# A minibinder for deoxynucleotide monophosphate kinase

The target, deoxynucleotide monophosphate kinase: MLIAMTGKKRSGKDTVASMIAEETGYERIAFAGTLKGMIKFLLMSSGMSAEEAERRVNGSEAEKEEPLVVLQDKSTRHAMQTLGTEWRDTIGKDLWTDIVKAKVQSTEGVIITDMRFPHEATFVDDHGGVKVRVVRPGTTSTDPHPSEVLMDQIEVDFTIYNHGSMDQLDEAAFRLLQAATRMRGLI

The starting 67-residue minibinder: MTVREKIVKAAAEQGATPVFAKIGGRDKLLVFAADEDEFVPFDLEDEDLFEALDRFFERRRRRRRRR

A model of the two together, with the target as the first chain:
């Protein structure tokens, strides 16, 4: 079964993905995984530690926005945005999704951890995937940000709420998996 | 607090787990009781949703007392 996770930063979506992976043995992959690896490799080639490269790519907003000499005073966020967008324009619109497609077709059970854009949701639909949103109430600004507006537009099959209790979140993840397994022919 | 957040809180107080689903284009609430592997579906757009939930939780309390 293909499962795709979406949710705002700090919603707990990665925690839910881990809980599902532990229960099922499904492989976790990310639409942006290869692209982020390419940026981390570039940073490490300049002498940056793997730990710092990880923070620059996957860390806080401030860590991703800080200008870096190795990136000609651009940030890793800028580098990831331009690499992702411009290589789709110059090589092909399916460049990044084809990497995920091959894994989805060759692996029994996959969790995509970073569904963020409507075209990614379309990819998941085209492969019969189950779309899941994790929501953490009271911790996220409601002010529209372009990336948040696009993410909020994704129609999902299931939503679970994270109120901060790990036990409740684990139970919700387990029950989501039961519902998705029972109903994947109906969604 | 939103309607969905109220539902999550109420379900937690009853030892139940809600899962929100979209089935056939309609928003559904799937309620799992703590000791069961099955869920009871509710229509989130039903004007009588909270009455239906109250009846569901009341029936469960009665069953536990009889045991």
């Amino acid at each position: 079964m293909l499962i795709a996770m979406t949710g705002k930063k700090r919603s707990g979506k990665d925690t839910v993905a881990s809980m599902i992976a532990e229960e099922t043995g499904y492989e976790r992959i990310a639409f942006a995984g290869t692209l982020k690896g390419m940026i981390k490799f570039l940073l490490m080639s300049s002498g940056m530690s793997a730990e710092e490269a990880e923070r620059r790519v996957n860390g806080s907003e401030a860590e991703k926005e800080e200008p870096l000499v190795v990136l000609q005073d651009k940030s890793t966020r800028h580098a990831m945005q331009t690499l992702g967008t411009e290589w789709r324009d110059t090589i092909g619109k399916d460049l990044w999704t084809d990497i995920v497609k091959a894994k989805v077709q060759s692996t029994e059970g996959v969790i995509i951890t970073d569904m963020r854009f409507p075209h990614e949701a379309t990819f998941v639909d085209d492969h019969g995937g189950v779309k899941v949103r994790v929501v953490r109430p009271g911790t996220t600004s409601t002010d529209p940000h372009p990336s948040e507006v696009l993410m909020d537009q994704i129609e999902v099959d299931f939503t679970i709420y994270n109120h901060g209790s790990m036990d409740q979140l684990d139970e919700a993840a387990f029950r989501l998996l039961q519902a998705a397994t029972r109903m994947r022919g109906l969604i | 607090m939103t309607v969905r957040e109220k539902i999550v809180k109420a379900a937690a107080e009853q030892g139940a787990t809600p899962v929100f689903a979209k089935i056939g284009g309609r928003d559904k609430l799937l309620v799992f009781a703590a000791d069961e592997d099955e869920f009871v579906p509710f229509d989130l757009e039903d004007e009588d949703l909270f009455e239906a939930l109250d009846r569901f939780f009341e029936r469960r309390r009665r069953r536990r007392r009889r045991r």

The site comprises a target strand (F158 to Y161), nearby loops and a helix bearing R175, Q178 and R182. The binder's first strand pairs with the target's, flanked by its first helix and second strand. Residues numbered above 67 belong to the target, and all others to the binder. All structures and binding outcomes here are computational estimates, with nothing measured.

## R to D at position 4, K to L at 22, F to W at 32

In the starting design, the first running best, helical R4 rests against Y161. On the strands, K22 forms a salt bridge with E155 and a backbone hydrogen bond with D157, while F32 meets R175. The mutant is predicted to bind far more weakly. It has no reliable pose, so the cause is unclear.

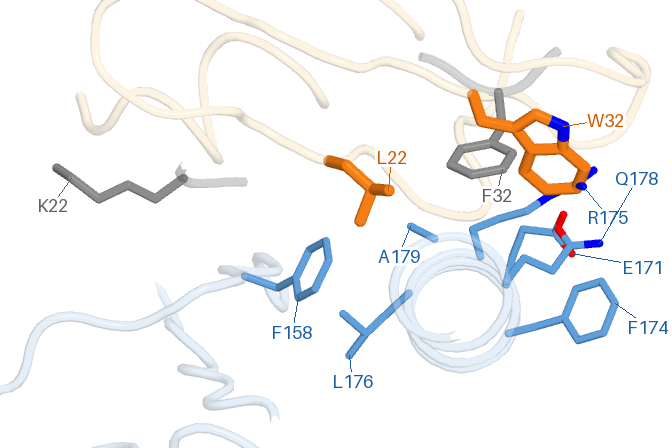
K to L at 22 and F to W at 32, overlaid on the earlier pose near F158 and R175, with old side chains gray, new ones orange and target residues blue. Here and below, any dashes link polar atoms that lie close in one sampled model; the text counts only contacts that most of the models share.

## A to D at position 12, F to W at 32

A12, in the first helix, grazes Q168, and F32 lies against R175. Together the replacements are predicted to impair binding greatly. W32 still meets R175 and D12 brushes H163, but the binder shifts, losing contacts from E5 to P137 and V8 to H163.

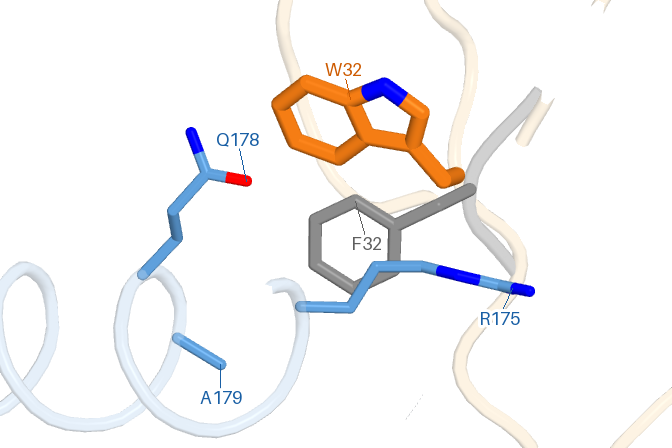
F to W at 32, beside R175, Q178 and A179.

## V to A at position 8, K to L at 22, G to D at 24

Helical V8 touches Y161 and H163, K22 pairs with E155, and loop residue G24 has no lasting contact. A much weaker binder is expected. A8 no longer reaches H163, and L22 keeps the backbone bond but cannot form the salt bridge. Either loss could contribute.

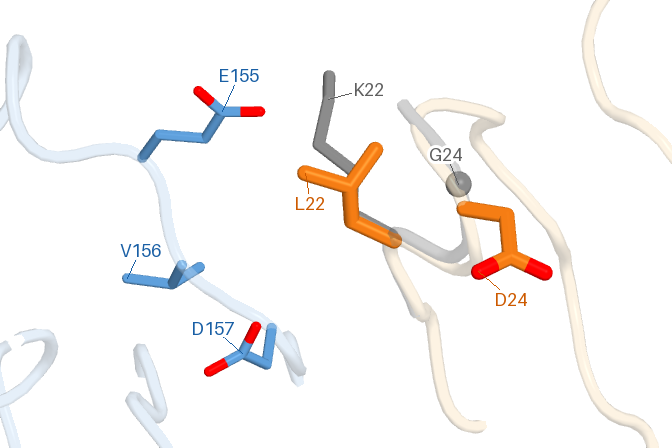
K to L at 22 and G to D at 24, near E155, V156 and D157.

## K to L at position 9, R to A at 65

Neither K9, in the first helix, nor R65, in the second, touches the target consistently. The mutant is predicted to bind better and becomes the running best. The new residues make no steady contact either, and V19 loses F158, so contacts do not explain the gain.

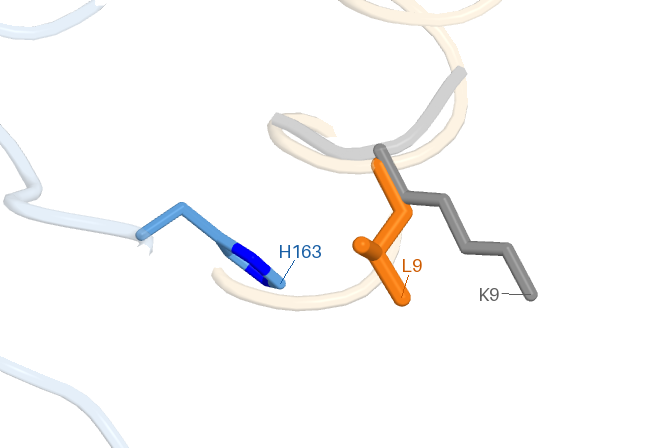
K to L at 9, near H163.

## E to F at position 36, F to E at 39

In a binder loop, E36 hydrogen-bonds through its backbone to R175, and F39 lies against R182 and M183. Predicted binding is far worse. E39 gains a salt bridge with R182, but R175 loses its contacts with T17, V19, A33 and residue 36, which may outweigh the new charge pair.

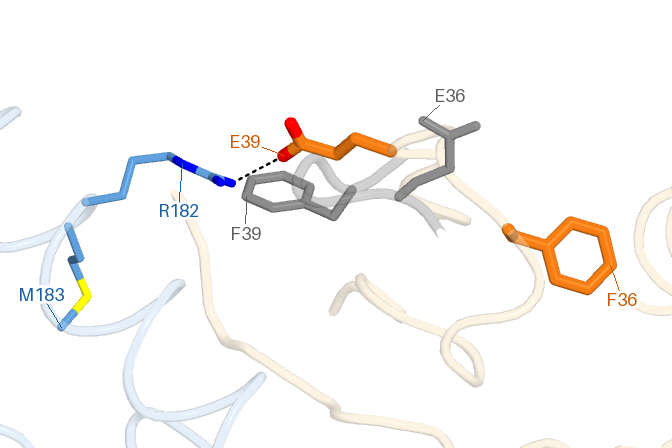
F to E at 39 and E to F at 36, with R182 and M183.

## F to W at position 32

F32 touches only R175. This lone replacement is predicted to improve binding and is carried forward. W32 spans R175, Q178 and R182, and D37 gains a salt bridge with R182, although backbone bonds to R175 disappear. The larger ring probably covers the long side chains of this helix more fully.

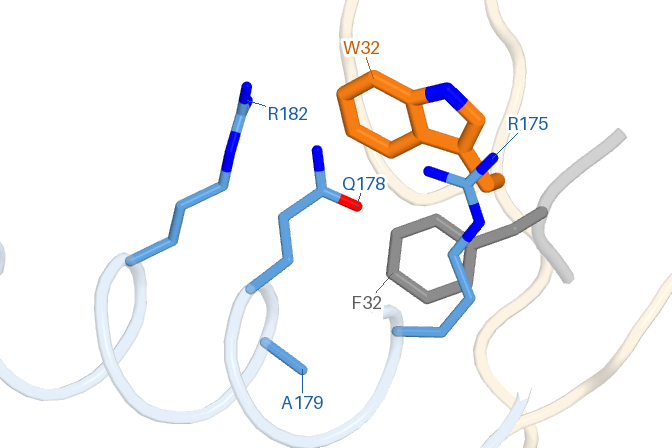
F to W at 32, against R175, Q178, A179 and R182.

## R to N at position 4

R4 lies along the ring of Y161. The mutant is expected to be a weaker binder. N4 keeps the contact and adds a hydrogen bond to Y161, while W32 loses R182. Arginine's long, charged side chain may suit an aromatic ring better.

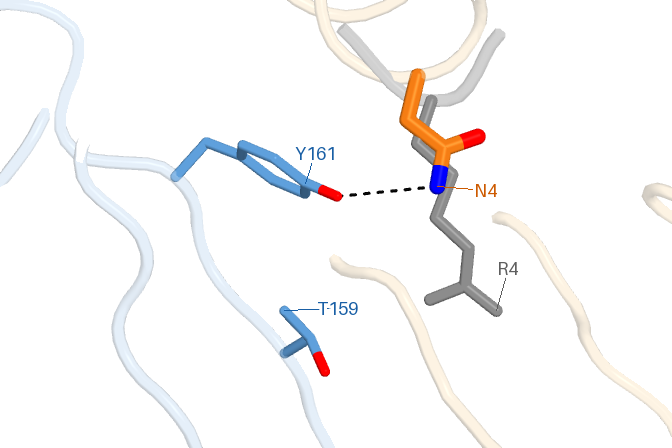
R to N at 4, beside T159 and Y161.

## F to Q at position 50

F50, in the second helix, has no regular target partner. Changing it is predicted to impair binding severely. Q50 has no partner either, yet the pose shifts, and E5 and V8 lose contacts. The phenylalanine may support the binder's own fold.

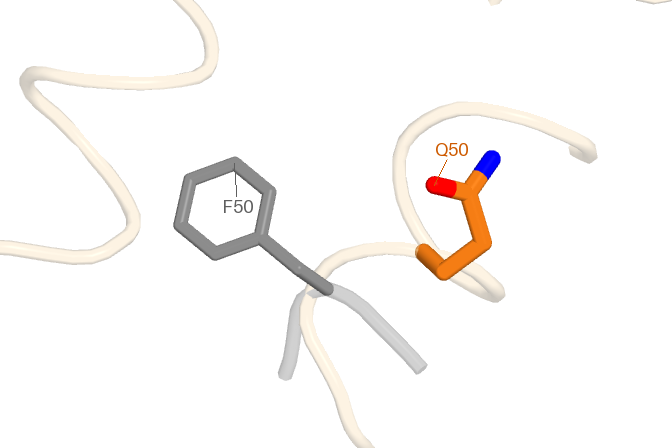
F to Q at 50, with no target residue close enough to show.

## R to N at position 4, A to D at 12, L to A at 44

R4 meets Y161, A12 skims H163 and Q168, and loop residue L44 makes no steady contact. This combination is predicted to bind much more weakly. D12 hydrogen-bonds to H163, but in a shifted pose where N4 and E5 both leave Y161.

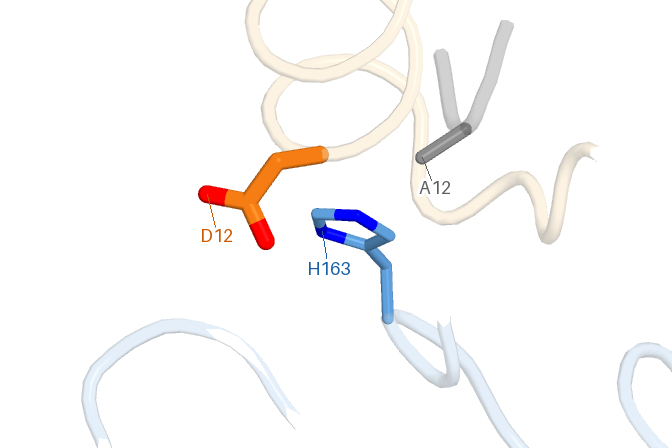
A to D at 12 near H163, with the old binder overlaid on the new pose.

## R to Q at position 4, E to I at 5, F to L at 39

R4 and E5 share Y161, E5 also touches P137, and F39 now covers R175, Q178, A179 and R182. The mutant is expected to be a far weaker binder. Q4 and I5 keep their partners, whereas L39 only grazes R182 and W32 loses it. Thinner coverage of the target helix may contribute.

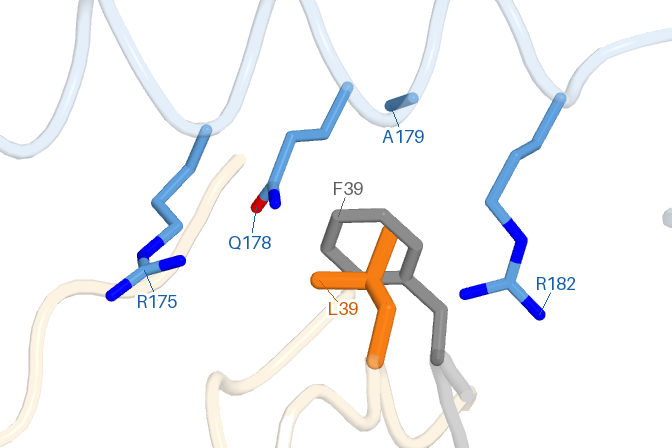
F to L at 39, facing R175, Q178, A179 and R182.

## R to N at position 4, A to D at 12

Again R4 rests on Y161, and A12 lightly touches H163 and Q168. Predicted binding is essentially unchanged, and the running best stays. N4 hydrogen-bonds to Y161 and D12 to Q168, the latter perhaps offsetting the cost of N4. The earlier triple mutant differs only at 44, implicating the loss of L44 in its large drop.

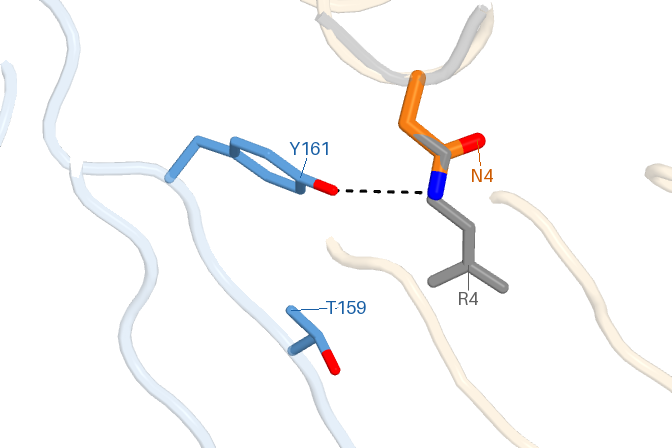
R to N at 4, with T159 and Y161.

## E to F at position 5, F to G at 20

E5 touches P137 and Y161. F20, on the first strand, lies against both T159 and Y161 and bonds to the T159 backbone. The pair is predicted to impair binding. F5 spreads across V135 to P137 and Y161 to H163, but G20 retains only the backbone bond. Glycine removes packing and may loosen the strand.

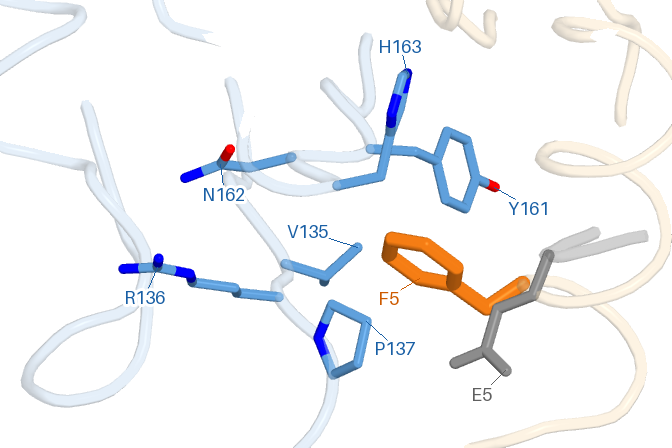
E to F at 5, among V135, R136, P137, Y161, N162 and H163.

## V to L at position 19, W to H at 32, F to Q at 39

Strand residue V19 nestles among F158, I160, R175 and L176, while W32 and F39 cover the target helix. The mutant is predicted to bind far worse. L19 loses I160 and R175, H32 and Q39 reach only R175, and D37 loses R182. The smaller, more polar residues at 32 and 39 probably cover the helix less well.

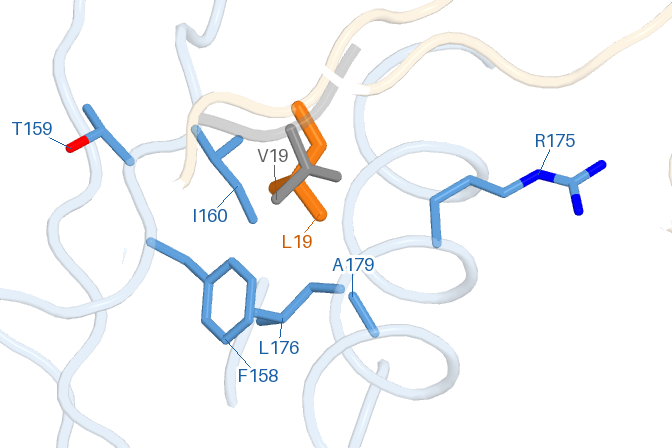
V to L at 19, near F158, I160, R175 and L176.

## A to I at position 12, A to V at 21

A12 brushes H163 and Q168, and A21, on the first strand, touches F158. A much weaker binder is expected. I12 packs more fully and V21 adds M183, but W32 and D37 lose R182. The extra bulk may disturb a close fit.

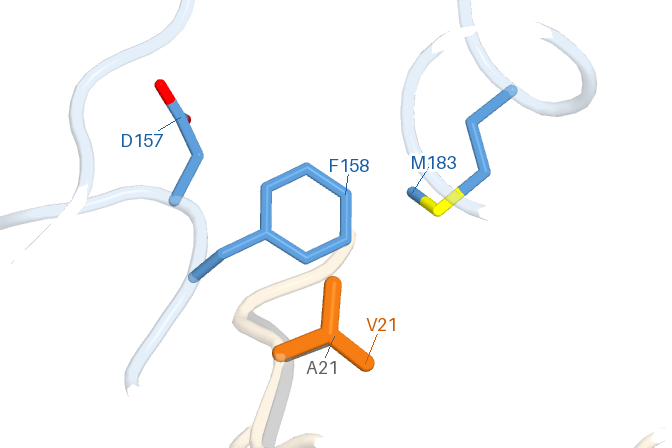
A to V at 21, beside D157, F158 and M183.

## A to K at position 10, D to G at 35, F to P at 39

Helical A10 and loop residue D35 have no steady partners, whereas F39 lies across the target helix. The mutant is predicted to bind more tightly and becomes the running best. P39 only grazes R182, and W32 and D37 lose that residue, but W32 hydrogen-bonds to Q178 and the E36 backbone to R175. Glycine and proline may reshape the loop favorably, though no replacement is isolated.

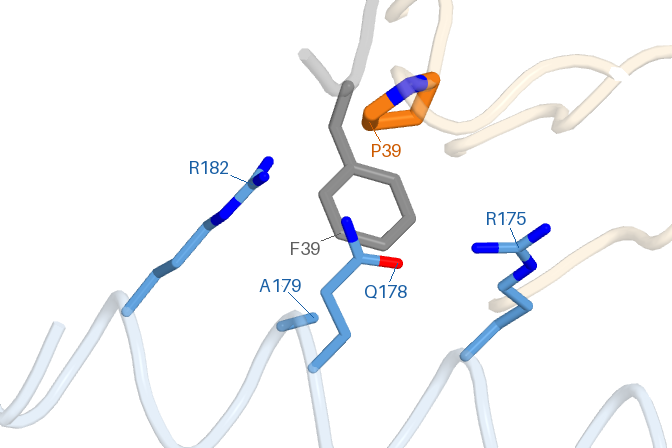
F to P at 39, near R175, Q178, A179 and R182.

## R to N at position 4, K to L at 22, L to A at 44

R4 contacts Y161, K22 bonds to the D157 backbone, and L44 has no steady partner. These replacements are predicted to impair binding sharply. The binder adopts a different pose, with N4 hydrogen-bonded to Y161 and L22 against F158, its backbone bond gone. Losing L44 may again unsettle the fold.

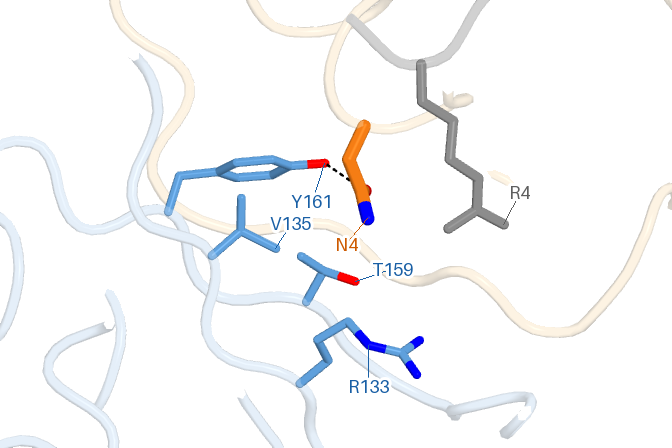
R to N at 4 near T159 and Y161, with the old binder overlaid on the new pose.

## L to F at position 30, P to I at 39

L30, on the second strand, just reaches A179, as P39 does R182. Binding is predicted to be far weaker. No trustworthy pose emerges, leaving no contacts to explain the loss.

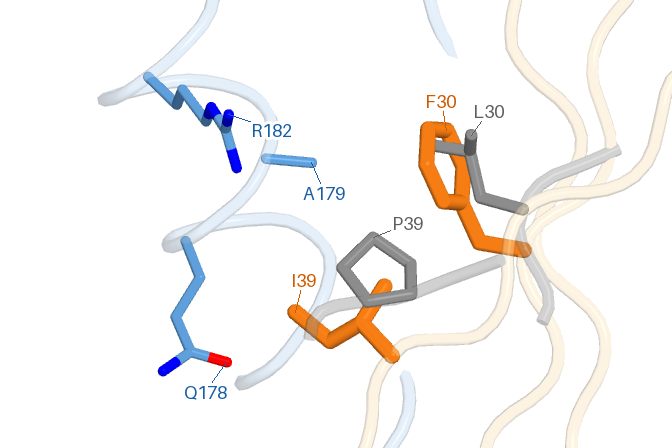
P to I at 39 and L to F at 30, near Q178, A179 and R182.

## A to R at position 21, P to A at 39

A21 sits against F158, and P39 skims R182. The mutant is expected to be a much weaker binder. R21 adds M183 and K22 forms a salt bridge with E155, but A39 has no steady contact and W32 loses its packing against Q178. Crowding at 21 or a looser loop could be responsible.

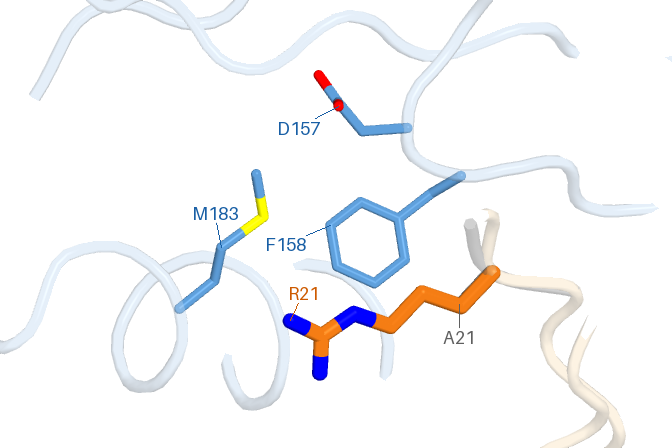
A to R at 21, beside D157, F158 and M183.

## What the target wants from a binder

The best design overall: MTVREKIVLKAAEQGATPVFAKIGGRDKLLVWAAGEDEPVPFDLEDEDLFEALDRFFERRRRRRARR

It carries L9, K10, W32, G35, P39 and A65, has a confidently modelled interface, and is predicted to bind far more tightly than the start.

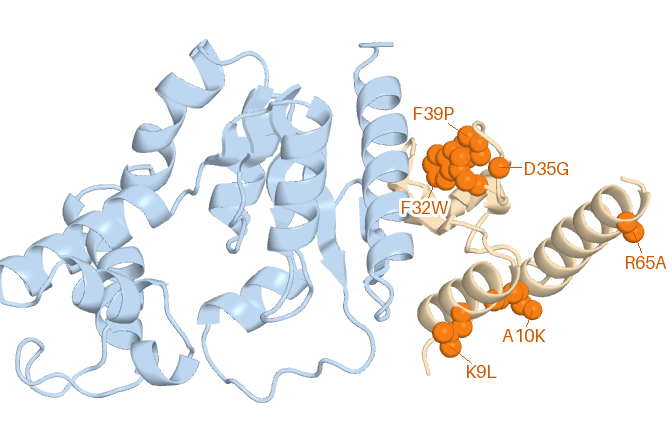
The final complex, with the target pale blue, the binder pale orange and changed side chains as orange spheres.

The predictions favor a strand paired through the backbones of F20 and K22 with T159 and D157, with compact V19 and A21 against F158 and aromatic F20 against Y161. R4, E5 and V8 also surround Y161, and arginine fares better than asparagine at 4.

On the target helix, they favor tryptophan at 32, the only gain traced to a single replacement. T17 touches E171, A172 and R175, while acidic D37 and E38 pair with R175 and R182 in a loop containing G35 and P39.

The predictions argue against losing F50 or L44, despite their lack of steady target contact. Bulkier residues at 21 and leucine at 22 also look unfavorable, although both appear only alongside other replacements. An added contact is a poor guide when it comes at the expense of the existing fit.